Designing a minibinder against a PD-(D/E)XK nuclease domain

The target is a PD-(D/E)XK nuclease domain-containing protein from the Terrabacteria group, or possibly one domain of it. Its binding site is a mostly helical surface bordered by strand and loop residues.

Target sequence: MTPGARANQAGKILESNVDAVLTAYEYFQIGSHITKEYLLNASLLNKRYGKQVGIGNGIYNTALKVDFYVMGIPTIPAGLIIECKWQESGGSVDEKFPYLNLNIQGYYPAPTIVVIGGEGMRGGAIDWLKQQVKHNHNLIAVYTLDRFIAWANKNF

Starting minibinder, 91 residues: DSEESEDEDEELRLLLFGGPPTLDDLPEVIQKLIASPTDDEDELLKKLSLAMRLIEAFMKNNKKSDIDADDVMELMKEFIKEFIKLMKKKK

In silico complex, binder last:
């Protein structure tokens, strides 16, 4: 079993945990691998979300999907994007944080929370990403799952 | 001073090193964490943080074992549901 295979499993668990949070706050999943337009046009369902939601092209002019896109949050009418990132020791995911930040800043259509997990979540790359909240209007927080749940309890 | 953090790390170490953990061990450990419910949000968040650290350590300790990710995901879904139920009571 390779480290990359274990990181994939752990990342799926993190996504499953966020999925469980959304359903526990009574957001209805309308689908997986859907478009932003399909999600937005489902307005008869107030509190709703999609998984693996296509949002158009990013900075490299290639198609982007986001892990979660949530609609129906009273204080956030544009919706909320949630990205799940698992950071292993040794830091290979941290090379992608500048790319993620630039895409959030320039190409994400809604405020975004990044939910992180793994042994490397206390490293310098995570600290750097947290500092981008001050400069990137669309990146509103970088949270561990427990902090995300605390945020959700106040905002969902 | 980080004495509180050191106590939590020792507690985690004690929970994990009574022997090699199995998937069957996780529900009992998780149940112990939620068996003393509280309406103090800070204590609830500390319990969630500890549960997440236990799961991460369990995954690390079982890198070479045949762990079914679906079983872990189902356990975590149930824990998340119970935890949010407690958080909502405070709300």
């Amino acid at each position: 079993m390779t480290p990359g295979a274990r990181a994939n499993q752990a990342g799926k668990i993190l996504e499953s945990n966020v999925d469980a949070v959304l359903t526990a706050y009574e957001y209805f999943q309308i689908g997986s691998h859907i478009t932003k337009e399909y999600l937005l046009n489902a307005s008869l369902l107030n509190k709703r979300y999609g998984k693996q939601v296509g949002i158009g092209n990013g900075i490299y002019n290639t198609a982007l999907k986001v892990d979660f896109y949530v609609m129906g949050i009273p204080t956030i009418p544009a919706g909320l994007i949630i990205e799940c990132k698992w950071q292993e020791s040794g830091g290979s995911v941290d090379e992608k944080f500048p790319y993620l930040n630039l895409n959030i800043q320039g190409y994400y259509p809604a405020p975004t929370i990044v939910v992180i997990g793994g042994e490397g979540m206390r490293g310098g790359a995570i600290d750097w990403l947290k500092q981008q909240v001050k400069h990137n209007h669309n990146l509103i927080a970088v949270y561990t799952l427990d902090r995300f749940i605390a945020w959700a309890n106040k905002n969902f | 001073d980080s004495e509180e953090s050191e106590d939590e790390d020792e507690e985690l170490r004690l929970l994990l090193f009574g022997g090699p953990p199995t998937l069957d061990d996780l529900p009992e450990v998780i149940q112990k964490l939620i068996a003393s419910p509280t309406d103090d949000e800070d204590e609830l968040l500390k319990k969630l943080s500890l549960a997440m650290r236990l799961i991460e350590a369990f995954m690390k300790n079982n890198k070479k074992s045949d762990i079914d990710a679906d079983d872990v995901m189902e356990l975590m879904k149930e824990f998340i549901k119970e935890f949010i139920k407690l958080m909502k009571k405070k709300k």

The binder's helix 3 meets target Trp86, Glu119 and Asp146, while its helix 4 runs from target Gln9 to Tyr25 and Asn153. Every structure and outcome here comes from computation, not from a laboratory experiment. Each trial modifies the running best and is compared with it. Substituted residues belong to the binder, and their contact partners to the target.

Problem 1. Gly19 has no steady contact, Lys63 grazes target Met1 and Arg6, and Phe83 rests on Ile149. Do G19N, K63E and F83Y leave predicted binding intact?

Solution. No, they impair it. The variant cannot be placed reliably, so no contacts explain the decline.

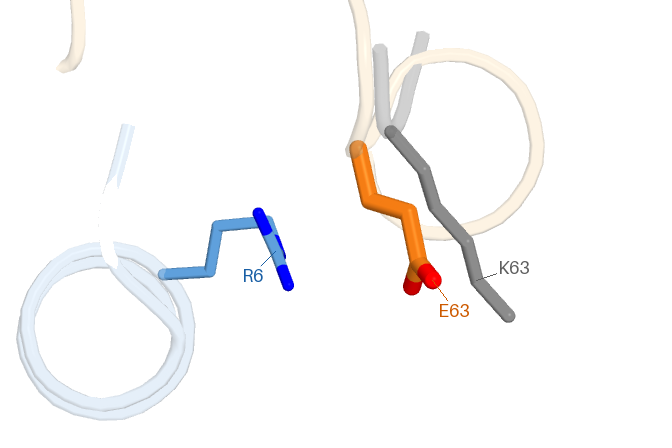
K63E beside target Arg6, with the old side chain gray, the new one orange and the target blue. Here and below, any dashes link polar atoms that lie close in one sampled model; the text counts only contacts that most of the models share.

Problem 2. Ser49 brushes target Asp146, and Lys63 grazes Met1 and Arg6. Do S49A and K63W improve predicted binding?

Solution. No, they are roughly neutral and are not kept. Ala49 and Trp63 settle against those same partners, but contacts lost by binder Lys60, Val72 and Phe83 may cancel the gain.

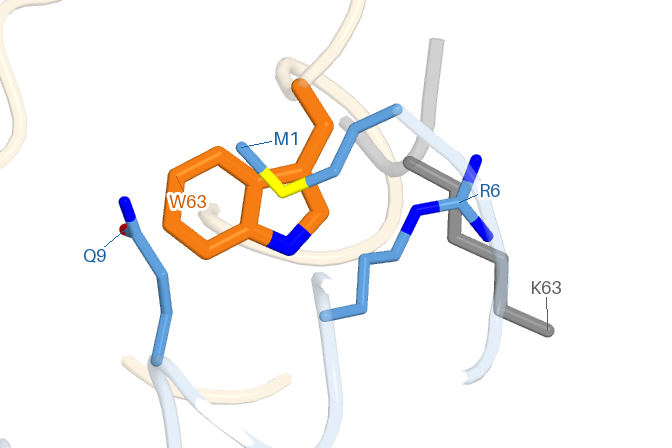
K63W with target Met1, Arg6 and Gln9.

Problem 3. Glu56 touches target Trp86, Phe83 touches Ile149, and Lys88 lies against Tyr25 while hydrogen bonding to the Ala24 backbone. Are E56T, F83T and K88D harmful or helpful?

Solution. Harmful, the prediction suggests, and no dependable pose emerges. One possible cause is that aspartate cannot donate lysine's hydrogen bond.

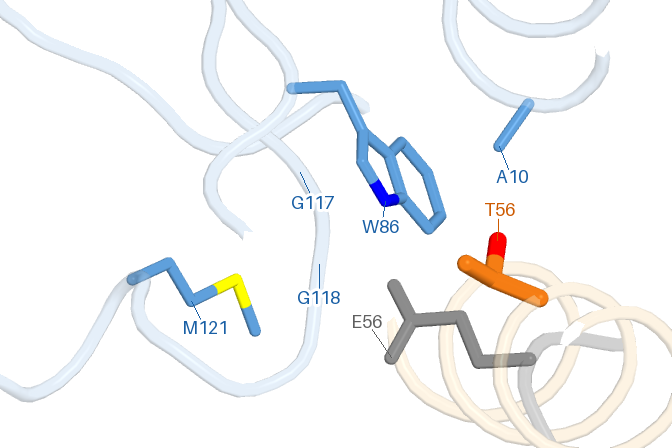
E56T laid onto the earlier design's pose, near target Trp86 and Gly118.

Problem 4. Met76 rests on target Asn17, and Ile80 on Ala20 and Val21. Should I expect M76L and I80L to boost binding?

Solution. No, expect a steep decline, with the binder's placement uncertain. Both substitutions stay hydrophobic, so shape probably matters in the middle of helix 4.

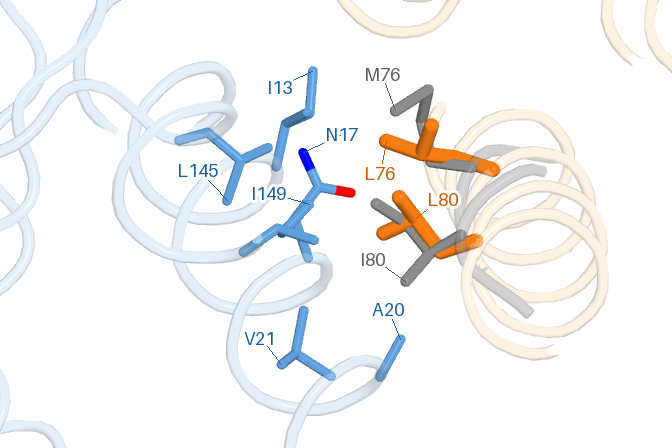
M76L and I80L with target Asn17, Ala20 and Val21.

Problem 5. Glu56 lies against target Trp86, and Lys63 skims Met1 and Arg6. Do E56I and K63L leave predicted binding intact?

Solution. No, they weaken it. Two charged side chains become hydrophobic, but without a trustworthy pose the cause stays open.

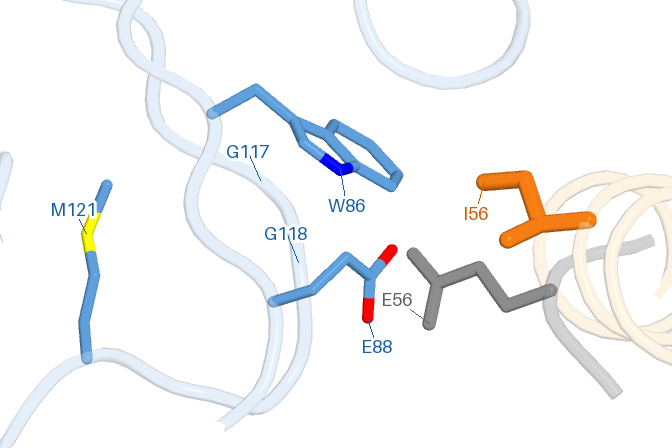
E56I with target Trp86, Glu88 and Gly118.

Problem 6. Lys60 forms a salt bridge with target Glu119, Ala69 touches Gln9, and Lys91 contacts Asn153 and hydrogen bonds to its backbone. Do K60Y, A69Y and K91R improve predicted binding?

Solution. Yes, and this becomes the running best. Tyr60 rests on Glu119 without the salt bridge, Tyr69 adds target Ile13, and Arg91 keeps its hydrogen bond while reaching Tyr25. Larger side chains plausibly cover more surface, though none can be credited alone.

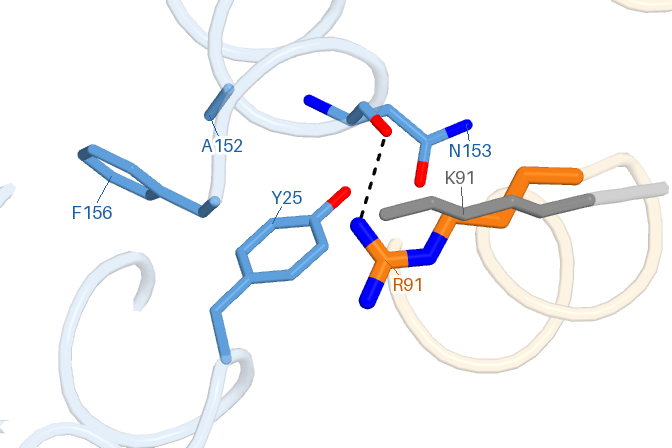
K91R with target Tyr25 and Asn153.

Problem 7. Glu56 touches target Trp86 and hydrogen bonds to the Gly118 backbone, while Ala57 grazes Glu119. Lys88 holds Ala24 and Tyr25 and now forms a salt bridge with Glu26. Are E56A, A57L and K88E harmful or helpful?

Solution. Very harmful, by prediction, with no reliable pose. Ala56 cannot make the side-chain hydrogen bond, and Glu88 in the binder may repel target Glu26.

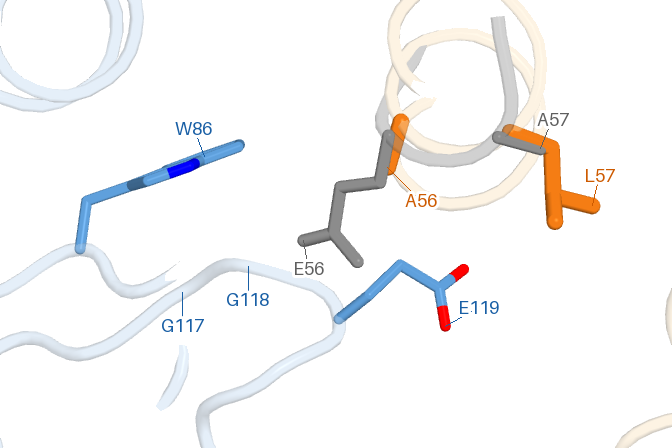
E56A and A57L laid onto the earlier design's pose, near target Trp86, Gly118 and Glu119.

Problem 8. Met73 lies across target Lys12, Ile13 and Ser16, and Arg91 touches Tyr25 and Asn153. Should I expect M73Y and R91K to boost binding?

Solution. No, expect a decline. Tyr73 hydrogen bonds to the target Gln9 backbone but leaves Ser16, and Lys91 loses Tyr25. The lost packing may outweigh the new bond.

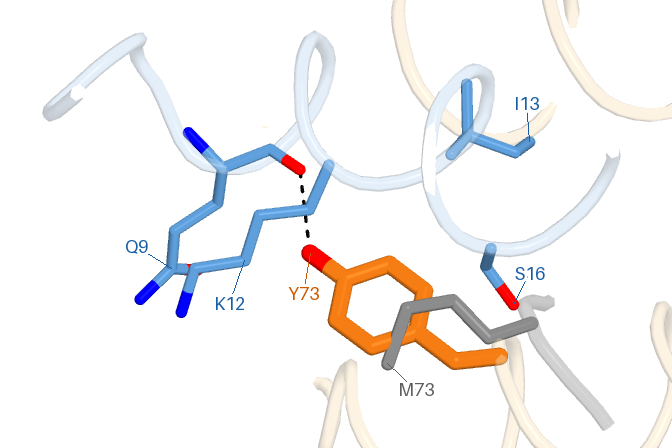
M73Y with target Gln9, Lys12, Ile13 and Ser16.

Problem 9. Ala57 grazes target Glu119, Phe83 grazes Ile149, and Lys88 engages Ala24, Tyr25 and Glu26. Do A57P, F83M and K88N leave predicted binding intact?

Solution. No, they impair it. Pro57 and Met83 make no lasting contact, and Asn88 only brushes Tyr25 and Asn153. Losing lysine's polar bonds probably hurts, and proline may disturb helix 3.

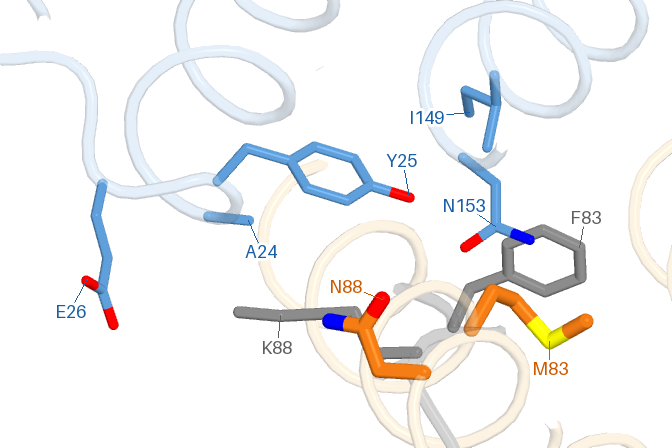
K88N and F83M with target Ala24, Tyr25, Glu26 and Ile149.

Problem 10. Ser49 brushes target Asp146, and Ile80 sits against Asn17, Ala20 and Val21. Do S49K and I80Q improve predicted binding?

Solution. No, they make it far worse, and no convincing complex forms. Polar glutamine may suit the largely nonpolar patch poorly, though binder Lys49 could share the blame.

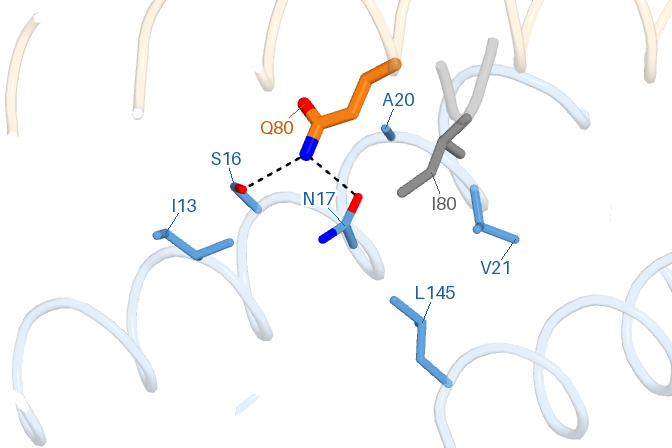
I80Q with target Asn17, Ala20 and Val21.

Problem 11. Glu41 skims target Ala150, and Glu56 contacts Trp86 and the Gly118 backbone. Are E41D and E56Q harmful or helpful?

Solution. Harmful, in the model. Asp41 has no steady partner, and Gln56 keeps Trp86 but loses the Gly118 hydrogen bond. Binder Tyr60 and Met73 also shed contacts, suggesting a wider loosening.

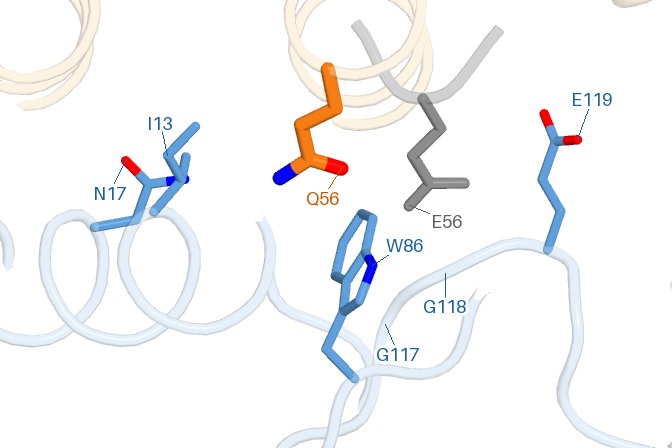
E56Q with target Trp86, Gly118 and Glu119.

Problem 12. Lys64 has no stable contact, and Met76 rests on target Asn17. Should I expect K64A and M76S to boost binding?

Solution. Yes, a boost is predicted, and both carry forward. Ala64 grazes target Met1 and Arg6, while Ser76 hydrogen bonds to Asn17. A small hydroxyl plausibly suits that amide better than methionine or leucine, although its effect is not isolated.

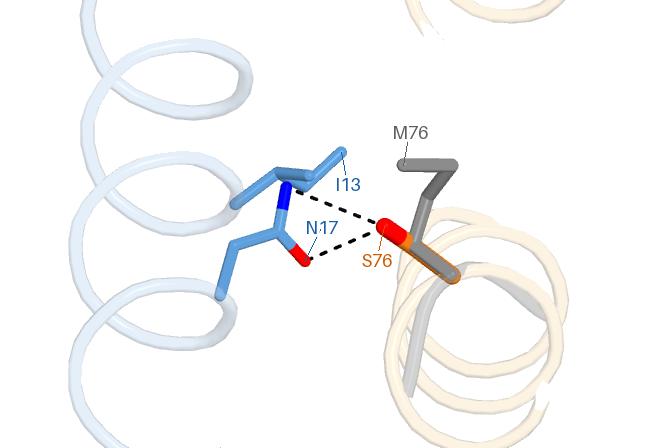
M76S with target Ile13 and Asn17.

Problem 13. The Asn62 backbone hydrogen bonds to target Arg6, Ala64 grazes Met1 and Arg6, and Lys88 holds Ala24 and Tyr25. Do N62D, A64E and K88D leave predicted binding intact?

Solution. No, they impair it severely. Asp62 only brushes Arg6, Glu64 loses contact, and Asp88 trades its partners for a hydrogen bond to Asn153. Those lost contacts and added negative charge near target Glu26 may both contribute.

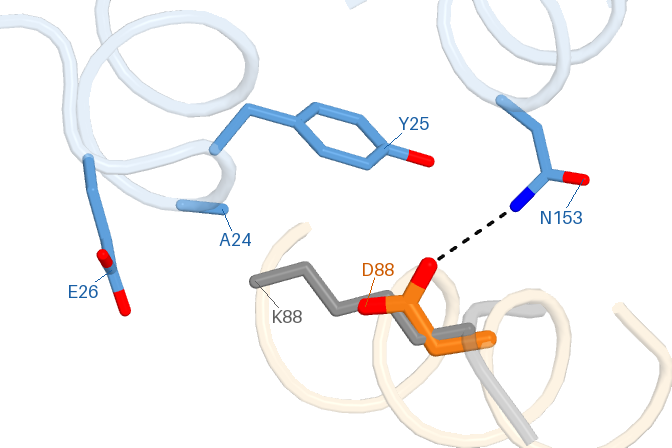
K88D with target Ala24, Tyr25, Glu26 and Asn153.

Problem 14. Glu41 lacks a steady partner, Leu45 rests on target Ala150, and Glu56 touches Trp86 close to the like-charged Glu119. Do E41L, L45Q and E56D improve predicted binding?

Solution. Yes, and all three join the running best. Leu41 brushes Asn153, Gln45 hydrogen bonds to the Asp146 backbone, and Asp56 just reaches Trp86. The new bond and reduced repulsion from the shorter acid are both plausible reasons.

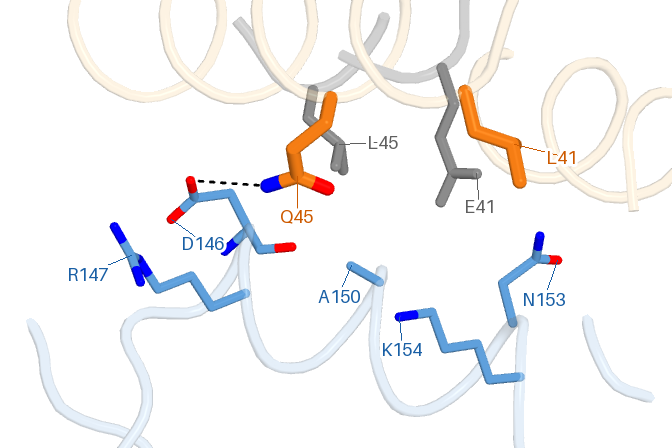
L45Q and E41L with target Asp146, Ala150 and Asn153.

Problem 15. Leu48 lies against target Asp146 and Ile149, Asp56 grazes Trp86, and Ala64 now rests on Met1 and Arg6. Are L48D, D56E and A64P harmful or helpful?

Solution. Very harmful, the prediction suggests. Glu56 regains Trp86, but Pro64 loses Met1 and Asp48 keeps only Asp146. Binder Ile80 and Ile84 also leave Ile149. Uncovering that hydrophobic residue and pairing two acids probably both hurt.

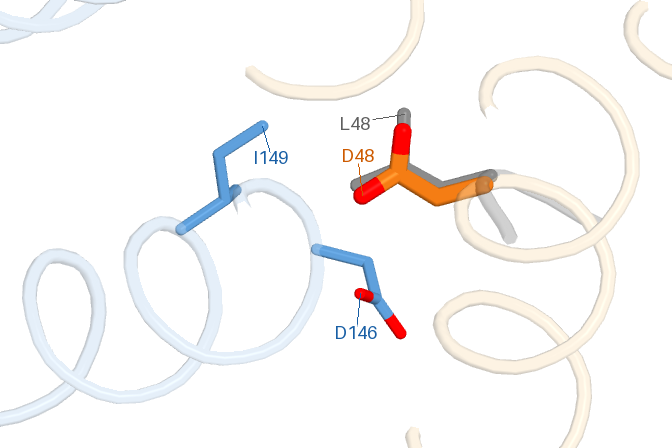
L48D with target Asp146 and Ile149.

Problem 16. Tyr69 covers target Met1, Gln9 and Ile13, Ile80 touches Asn17 and Ile149, and Arg91 holds Asn153. Should I expect Y69L, I80L and R91K to boost binding?

Solution. No, expect a large decline. Lys91 retains Asn153, but Leu69 loses Met1 and Leu80 loses Ile149. Poorer packing seems likely, echoing the earlier trial containing I80L.

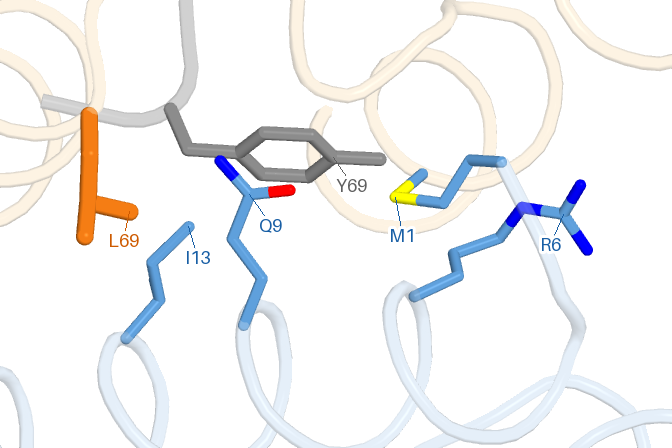
Y69L with target Met1, Gln9 and Ile13.

Problem 17. Gln45 and Arg91 hydrogen bond to the backbones of target Asp146 and Asn153, respectively. Do Q45H and R91I leave predicted binding intact?

Solution. No, they weaken it greatly. His45 rests on Ala150, and Ile91 merely skims Asn153. Both hydrogen bonds vanish, along with those from binder Ser49 and Met87, which probably explains the drop.

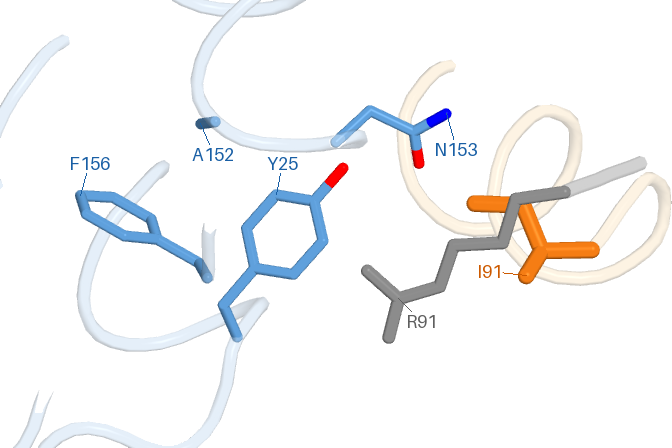
R91I with target Tyr25 and Asn153.

Problem 18. Ala57 has no steady contact, Lys77 touches target Ser16 and Ala20, and Met87 touches Ile149 and Asn153. Do A57K, K77I and M87A improve predicted binding?

Solution. No, they are roughly neutral and are not kept. Lys57 grazes Glu119, Ile77 retains Ala20, and Ala87 preserves a backbone hydrogen bond to Asn153. Binder Phe83 now meets Ile149, perhaps compensating for the missing methionine.

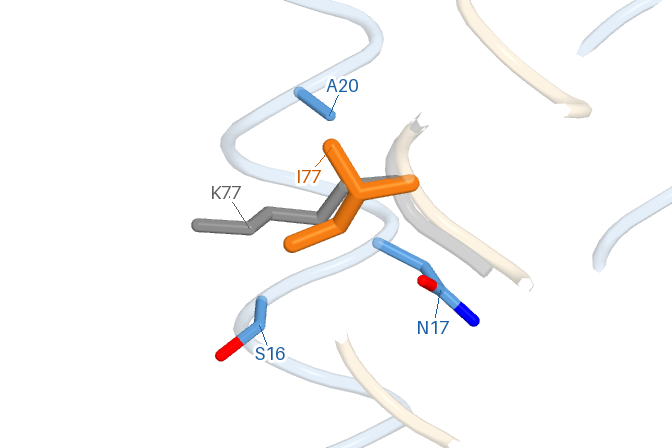
K77I with target Ser16, Asn17 and Ala20.

The overall best comes from trial 14 and is predicted to bind far better than the start. It carries E41L, L45Q, E56D, K60Y, K64A, A69Y, M76S and K91R.

Final sequence: DSEESEDEDEELRLLLFGGPPTLDDLPEVIQKLIASPTDDLDELQKKLSLAMRLIDAFMYNNKASDIDYDDVMELSKEFIKEFIKLMKKKR

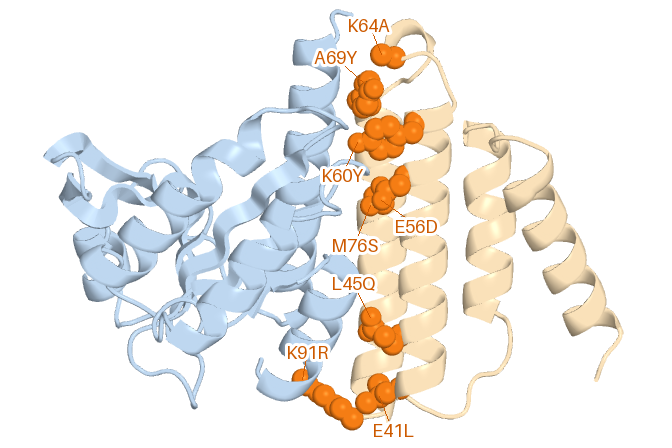
The final complex, with the target pale blue, the binder pale orange and side chains that differ from the start as orange spheres.

Because substitutions come in groups, preferences at single positions are inferences. The predictions favor hydrophobic cover for target Ile13, supplied by binder Tyr69, Val72 and Met73, and for target Ile149, supplied by binder Leu48, Ile80 and Ile84. Binder Tyr60 adds an aromatic surface against target Trp86 and Glu119.

Around this packing they favor polar partners: binder Gln45 and Ser49 for target Asp146, Ser76 for Asn17, Arg91 for the Asn153 backbone, and Lys88 for the Ala24 backbone and Glu26. A short acid appears suitable at binder position 56, while positions 77 and 87 seem more tolerant. The predictions disfavor designs that replace binder Ile80, even with leucine, put an acid at position 48, remove the positive charge at 88, or give up the hydrogen bonds at 45 and 91.